Client: The target is the SRPBCC domain-containing protein from Galbibacter orientalis.

Target sequence: MESIEHINYIKAPKARVYKTLTSEEGLGQVWTKKLKVKPEVGFINEFDFDEGYITKFKIIELVENNKIVWECTASDKEWIGTKVSFELTEKNNTTTLRLKHYNWKKRTEFYGWCNYNWAMFLLRLKTYCEN

Starting binder sequence: GKELYINQRVFKDNMKKGKLIFVAIITGDFELDEEKFDKLQDLKEELDSSDPVTLNLSENSVFVLIEIDSKDPEGLDKAIKLFEDNFEKIKEII

This is the structural model for those sequences.
């Protein structure tokens, strides 16, 4: 099993980063405008990237301001069964965000593409949270 | 000496109209320990205050992201120069 892993530093409190990652307003600014999101364990977040299907992530863990875990239940075949975790720590008004997209079966061309896309997601997240 | 590999691409920003993102990935046989993460965070703080450069870190990779105004005909050249100027600083840390 393979994983995409990123660490990003955001000059904002972890509560702001957590709120952005758990709300329609926040994810709607950094990922896609076409979404349905609620911060409840068991809720299935929906994201439409205009690719002919809806990407669905079940929320399997929430630790307020500290950790979020999603499991992909519908998307491209390679994403189904993968998980995305966000882990947040804070020091000196800077949040360290550890993103992990794990349980990939192998490192495909699509895996490599997603690695770039996660980097851009984190740029948008940082920009949004710091303004 | 250490061997480093650089892959770079330019993407259209699907969330911000009229923006491109230059993304460079520096990969090698290094591992980022706490000291190196701290030094890269200090470098990032310096860059955030003067240049529109963002660093994302992975265990064996450093991502350099630079937002470009698509209307600026020199935007890509400026982004490449910013990357090159900052690459030597990053190389000294990793």
């Amino acid at each position: 099993m393979e994983s995409i892993e990123h660490i990003n530093y955001i000059k904002a409190p972890k509560a702001r980063v957590y709120k952005t990652l758990t709300s329609e307003e926040g994810l709607g600014q950094v990922w896609t405008k076409k979404l349905k999101v609620k911060p409840e364990v068991g809720f299935i977040n929906e994201f439409d990237f205009d690719e002919g299907y809806i990407t669905k992530f079940k929320i399997i863990e929430l630790v307020e301001n500290n950790k979020i875990v999603w499991e992909c239940t519908a998307s491209d075949k390679e994403w189904i069964g993968t998980k995305v975790s966000f882990e947040l720590t804070e020091k000196n008004n800077t949040t360290t965000l550890r993103l992990k997209h794990y349980n990939w079966k192998k490192r495909t061309e699509f895996y490599g593409w997603c690695n770039y896309n996660w980097a851009m997601f984190l740029l948008r997240l940082k920009t949004y949270c710091e303004n | 000496g250490k061997e480093l590999y650089i892959n770079q691409r330019v993407f259209k920003d699907n969330m911000k109209k009229g923006k491109l993102i230059f993304v460079a990935i520096i990969t090698g046989d290094f591992e980022l320990d706490e000291e190196k993460f701290d030094k890269l965070q200090d470098l990032k703080e310096e860059l955030d205050s003067s240049d529109p450069v963002t660093l994302n870190l992975s265990e064996n990779s450093v991502f350099v992201l630079i937002e470009i105004d698509s209307k600026d005909p020199e935007g890509l050249d400026k982004a490449i120069k910013l990357f090159e100027d900052n690459f030597e600083k990053i190389k000294e840390i990793i």

Consultant: All structures here, and all verdicts on whether binding rises, falls or holds, are computed rather than measured.

Client: Does Asp13Ser/Met15Tyr/Phe63Ser improve recognition of the target?

Consultant: No, predicted recognition is far worse, with no reliable bound arrangement. In the starting binder, loop residue Asp13 forms a salt bridge with target Arg124, and nearby Met15 nestles against Arg124 and the target stretch from Gln29 to Lys33. Phe63, on the binder's fourth strand, rests on target His6, Asn115 and Ala119. Losing a charge, a flexible chain or an aromatic ring could each be responsible.

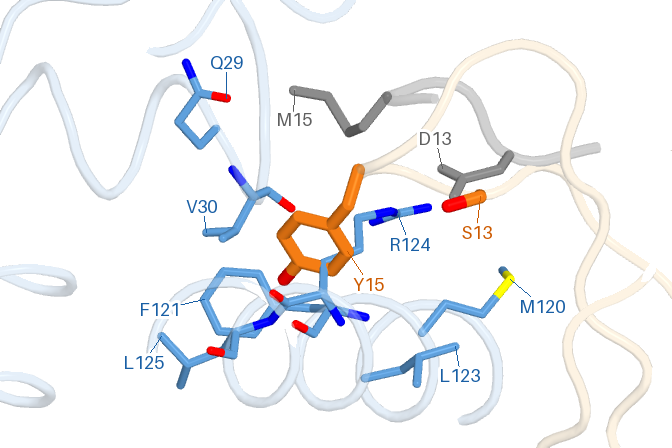
Met15Tyr and Asp13Ser overlaid on the parent's pose near target Gln29, Val30 and Arg124, with old side chains gray, new ones orange and target residues blue. Throughout, dashed lines are the polar contacts of just the one model drawn; only those that persist from model to model count as bonds in the text.

Client: Would Phe11Tyr/Met15Tyr/Val23Ala hurt how the binder sticks?

Consultant: Yes, it's predicted to hurt badly, again leaving no trustworthy pose. The binder's Phe11, on the first strand, and Val23, on the second, both cover target Tyr116 and Met120, and Phe11 also reaches Trp113. An added hydroxyl and a smaller side chain may suit this greasy patch poorly. Met15Tyr appears in both variants, but neither isolates it.

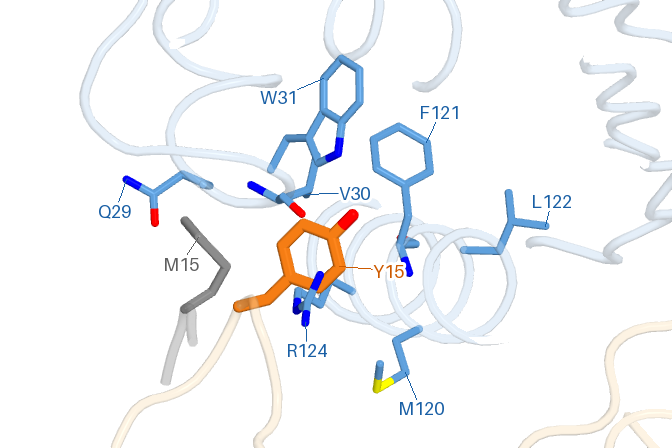
Met15Tyr overlaid on the parent's pose near target Gln29, Val30, Trp31 and Arg124.

Client: What does Val23Ile/Ile25His/Gln41Arg do to binding?

Consultant: It greatly strengthens predicted binding, and this becomes the parent sequence. Each position keeps its target partners: Ile23 has Tyr116 and Met120, His25 on the same strand has Tyr116, and Arg41 on the first helix has Tyr9. Elsewhere, binder Asn7 gains a hydrogen bond to target Tyr116 and binder Phe63 now touches that ring, while binder Arg9 loses target Trp113. A snugger fit around Tyr116 may explain the gain, though no single swap can take the credit.

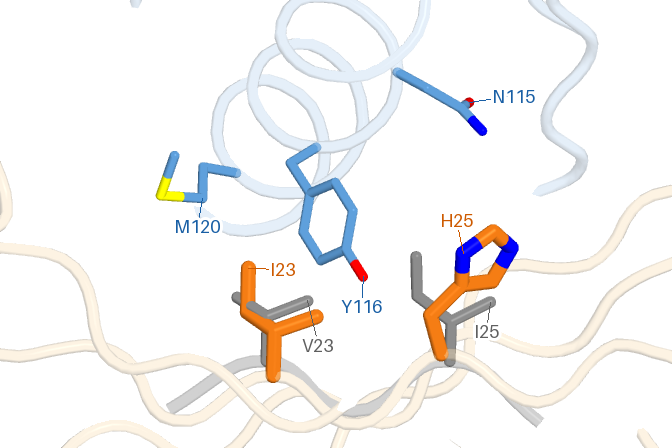
Val23Ile and Ile25His beside target Asn115, Tyr116 and Met120.

Client: Is the Met15Ala variant a stronger binder than the parent sequence?

Consultant: No, it's predicted to be far weaker, and no dependable complex emerges. Methionine spreads across target Gln29, Val30, Trp31, Thr32, Lys33 and Arg124. Alanine's methyl group is presumably too short to anchor the binder's loop there.

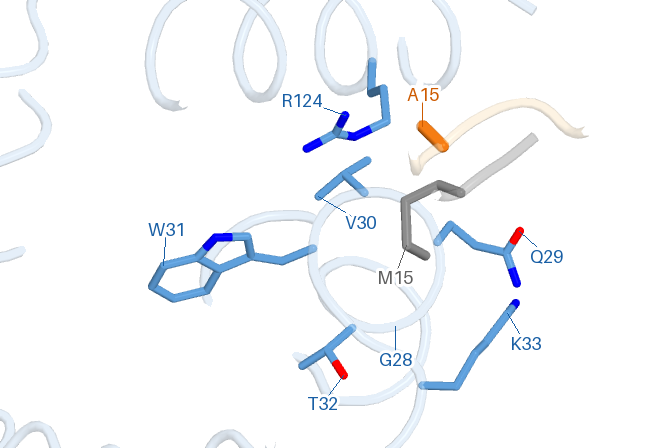
Met15Ala overlaid on the parent's pose near target Gln29 to Lys33 and Arg124.

Client: Could you say whether Ile23Leu is favourable for binding?

Consultant: It's strongly unfavourable in the predictions. Leucine keeps the contact with target Tyr116 but loses Met120. Isoleucine and the original valine both branch next to the backbone, which suits a strand, and both touch Met120. Leucine branches farther out, so shape seems to matter as well as greasiness.

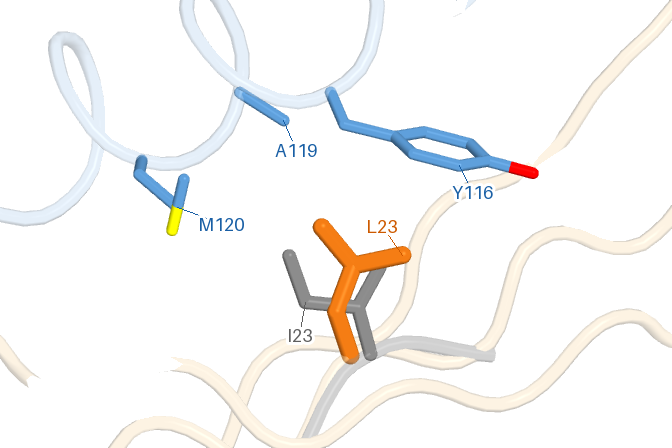
Ile23Leu beside target Tyr116, Ala119 and Met120.

Client: Will the target be bound less tightly after Ser58Asn?

Consultant: No, it's expected to be bound about as tightly. Serine, on the binder's third strand, lies against target Glu5. Asparagine keeps that contact and adds a hydrogen bond to the Glu5 backbone, which may merely replace a bond to water. The parent sequence keeps Ser58.

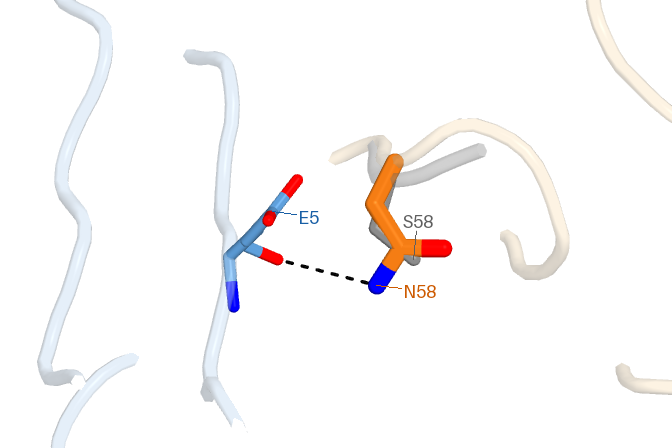
Ser58Asn beside target Glu5.

Client: Does Phe63His give better recognition of the target?

Consultant: No, computed recognition worsens sharply. Histidine still meets target His6, Tyr116 and Ala119 but loses Asn115, and binder Met15 slips off target Lys33. A smaller, more polar ring probably fills this site less well than phenylalanine.

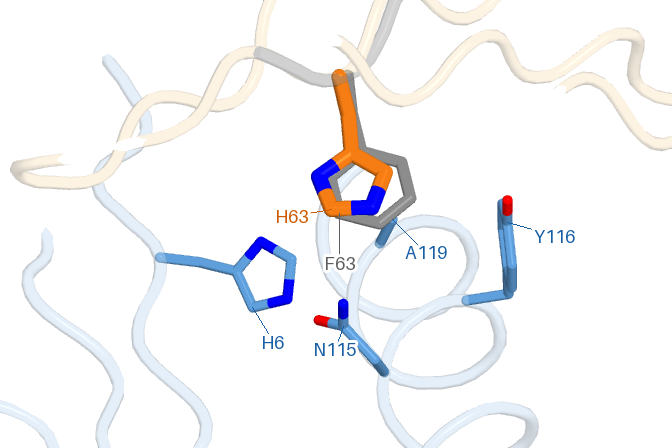
Phe63His among target His6, Asn115, Tyr116 and Ala119.

Client: Would Phe63Arg hurt the binder's grip?

Consultant: Yes, it's predicted to hurt severely, with no convincing pose left. Arginine would put a flexible, charged chain where a nonpolar ring sits between target His6 and the helix carrying Tyr116 and Ala119. Together with histidine, it suggests this position tolerates polarity poorly.

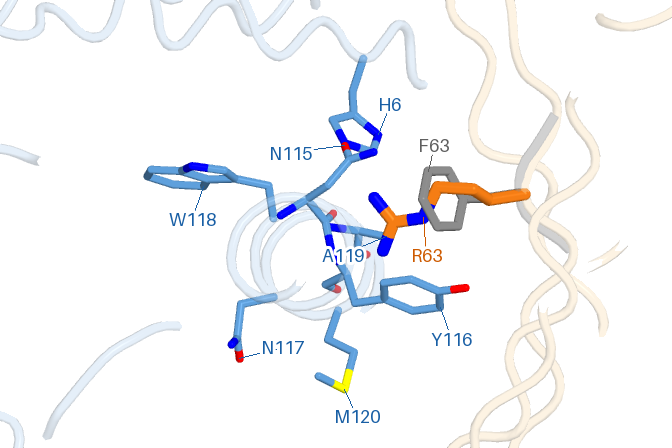
Phe63Arg overlaid on the parent's pose near target His6, Asn115, Tyr116 and Ala119.

Client: What effect does Asp13Ser alone have on binding?

Consultant: It weakens predicted binding a great deal. The salt bridge to target Arg124 disappears, serine finds no lasting partner, and binder Met15 loses target Lys33. The charge pair probably helps hold this loop against the target.

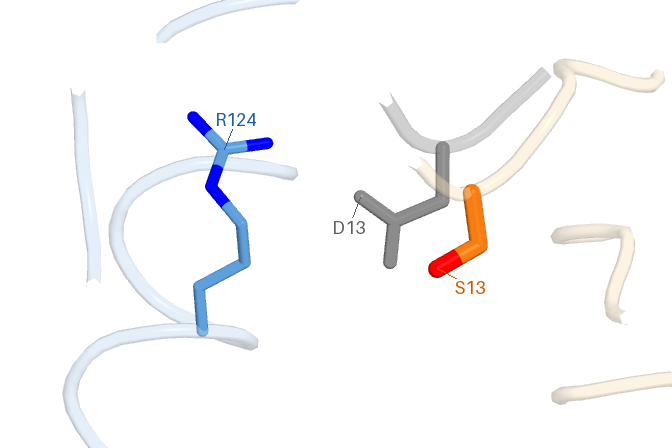
Asp13Ser beside target Arg124.

Client: Does the Met15Ile variant bind more strongly than the parent sequence?

Consultant: No, it's modelled as far weaker, without a credible bound pose. Isoleucine is similarly greasy, but shorter and branched. Since alanine also fares badly, the site by target Val30, Trp31 and Arg124 seems to need methionine's reach and flexibility.

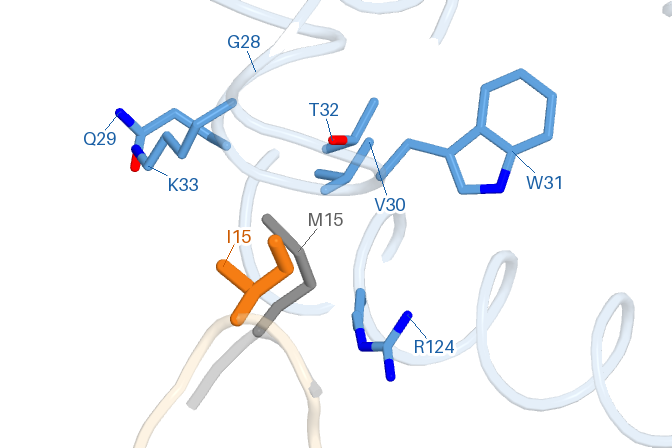
Met15Ile near target Gln29 to Lys33 and Arg124.

Client: Is Leu65Glu a favourable change?

Consultant: No, it's predicted to be very unfavourable, and the binder finds no reliable placement. Leu65, on its fourth strand, covers target Ala119, Met120 and Leu123. Glutamate would likely have to shed water against these nonpolar side chains with nothing to offset its charge.

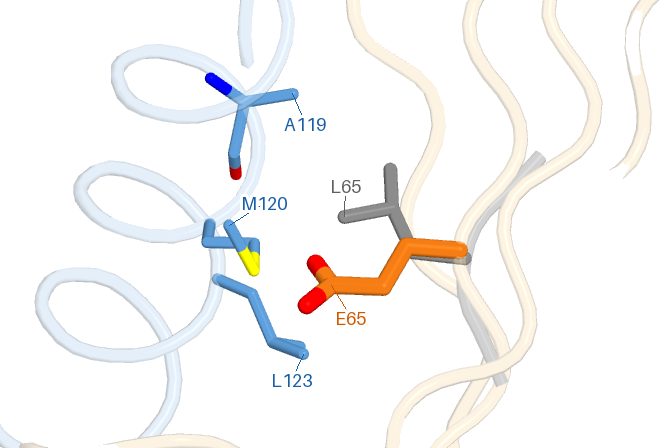
Leu65Glu overlaid on the parent's pose near target Ala119, Met120 and Leu123.

Client: Will the target be held less tightly after Arg9Thr?

Consultant: Yes, less tightly by prediction, though the drop is milder than the earlier ones. Both side chains touch target Tyr116 from the binder's first strand, while binder Met15 loses target Lys33. Arginine's long chain may cover the tyrosine better, but the contacts don't settle the cause.

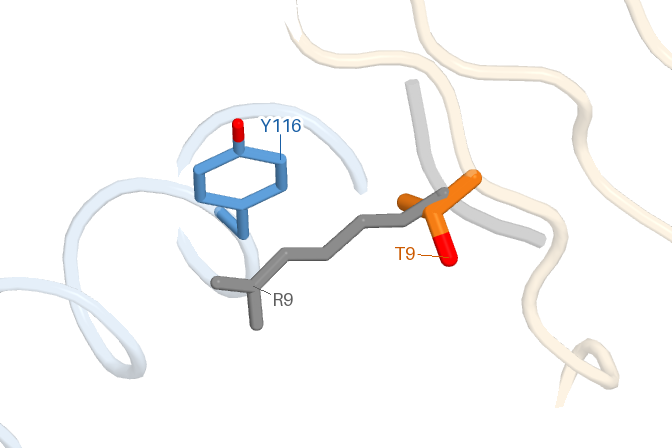
Arg9Thr beside target Tyr116.

Client: Does Ile23Asn/Thr54Glu/Leu57Phe improve recognition?

Consultant: No, predicted recognition falls steeply, and no pose can be trusted. Asn23 would bring a polar group to target Tyr116 and Met120. On the binder's third strand, Thr54 normally touches target Leu123 and Lys126, while Leu57 touches Tyr9 and pairs backbone to backbone with Ile7. New charge or bulk could disturb that strand, but the effects can't be separated.

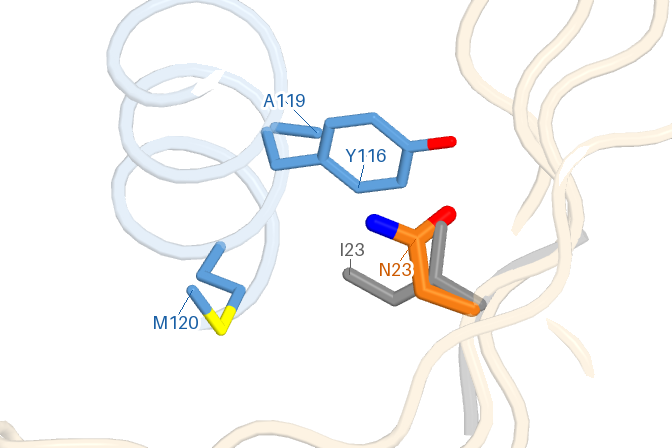
Ile23Asn overlaid on the parent's pose near target Tyr116, Ala119 and Met120.

Client: Would Phe11Leu/Ile23Leu/Phe37Val hurt how it sticks?

Consultant: Yes, it's expected to hurt a lot. Leu11 keeps target Met120 but loses Tyr116, and Leu23 does the reverse. On the binder's first helix, Val37 gives up phenylalanine's contact with target Ile7 and only grazes Tyr9. Binder Met15 also loses target Lys33. Ile23Leu is already very damaging alone, so the cost of removing either ring is unclear.

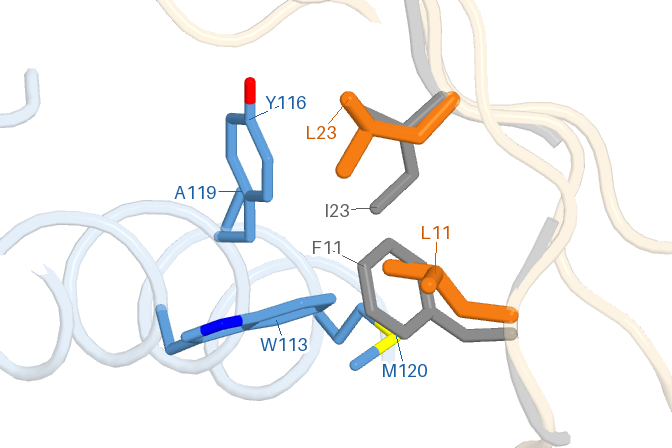
Phe11Leu and Ile23Leu beside target Trp113, Tyr116 and Met120.

Client: What does Asn56Ser do to binding?

Consultant: It strengthens predicted binding, and joins the parent sequence. Asparagine, on the binder's third strand, hydrogen-bonds to target Asn8 and the Ala119 backbone and touches Leu122. Serine keeps the Asn8 bond and trades the others for a bond to His6, while binder Leu57 loses target Tyr9. The smaller side chain may let the binder's strand sit more comfortably along the target's.

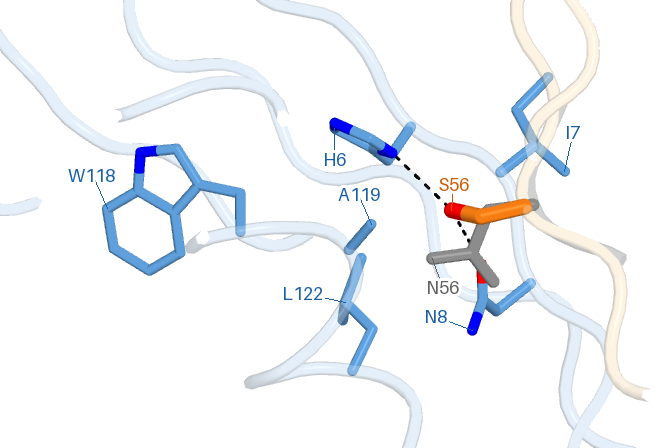
Asn56Ser among target His6, Asn8, Ala119 and Leu122.

Client: Is the Lys44Glu variant a stronger binder than the parent sequence?

Consultant: Yes, it's predicted to be stronger, and it becomes the parent sequence. Lysine on the binder's first helix just brushes target Lys126, placing positive charges together. Glutamate forms a salt bridge with that residue, probably turning repulsion into attraction.

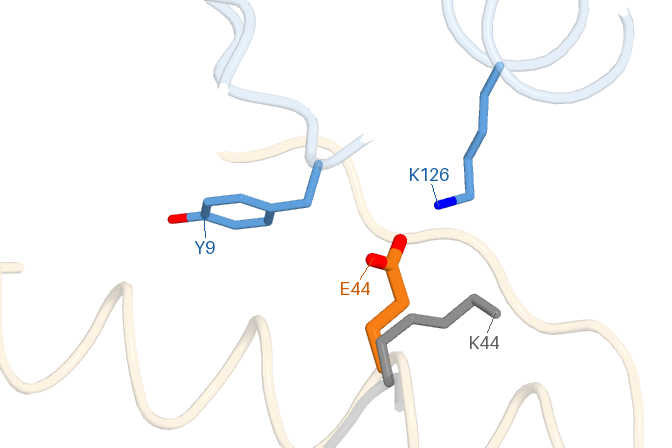
Lys44Glu near target Tyr9 and Lys126.

Client: Could you say whether Arg41Gln is favourable?

Consultant: It's neutral in the predictions, so Arg41 stays. The restored glutamine lies on target Tyr9 as arginine does, and binder Glu45 gains a salt bridge with target Lys11 without any clear benefit. This suggests the earlier triple swap owes its gain mainly to Ile23, His25 or both.

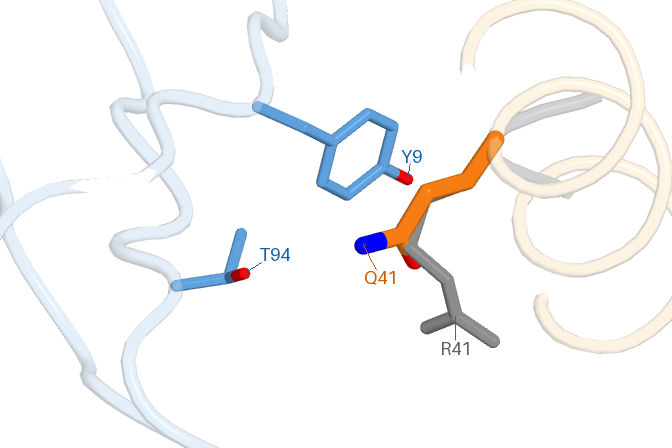
Arg41Gln near target Tyr9 and Thr94.

Client: Which design comes out best overall?

Consultant: The one carrying Val23Ile/Ile25His/Gln41Arg/Lys44Glu/Asn56Ser. It has a confidently modelled interface and is predicted to bind far better than the starting design.

Final binder sequence: GKELYINQRVFKDNMKKGKLIFIAHITGDFELDEEKFDKLRDLEEELDSSDPVTLSLSENSVFVLIEIDSKDPEGLDKAIKLFEDNFEKIKEII

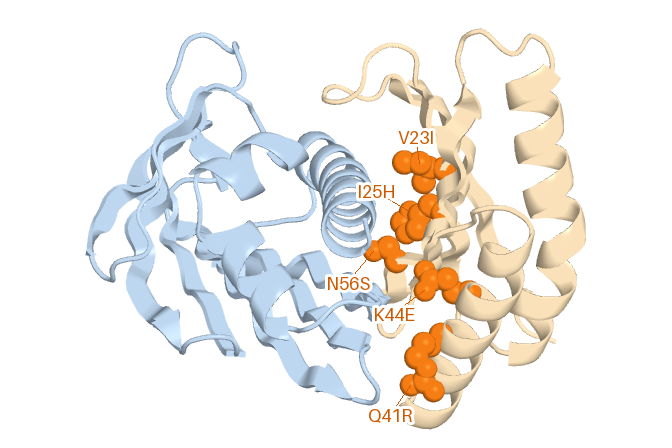
The whole final complex, with the target pale blue, the binder pale orange and side chains that differ from the start as orange spheres.

Client: What does this target want from a binder?

Consultant: The predictions favour close, largely nonpolar cover of the target helix bearing Tyr116, Ala119, Met120 and Leu123. In the binder, that means isoleucine over leucine at 23, phenylalanine at 63 and leucine at 65, with arginine preferred to threonine at 9. Phe11 and His25 also meet this helix, though neither is changed alone. In the binder's loop, they favour long, flexible Met15 against target Gln29 to Lys33.

They also favour acidic binder residues facing the target's positive charges, Asp13 for Arg124 and Glu44 for Lys126. Along the target strand, a small serine at binder position 56 bonds to His6 and Asn8, next to the backbone pairing of binder Leu57 with target Ile7. Binder positions 41 and 58 accept the polar alternatives tried.

They argue against polar or charged replacements at binder positions 63 and 65, short or branched ones at 15, losing the charge at 13, and a positive charge facing target Lys126.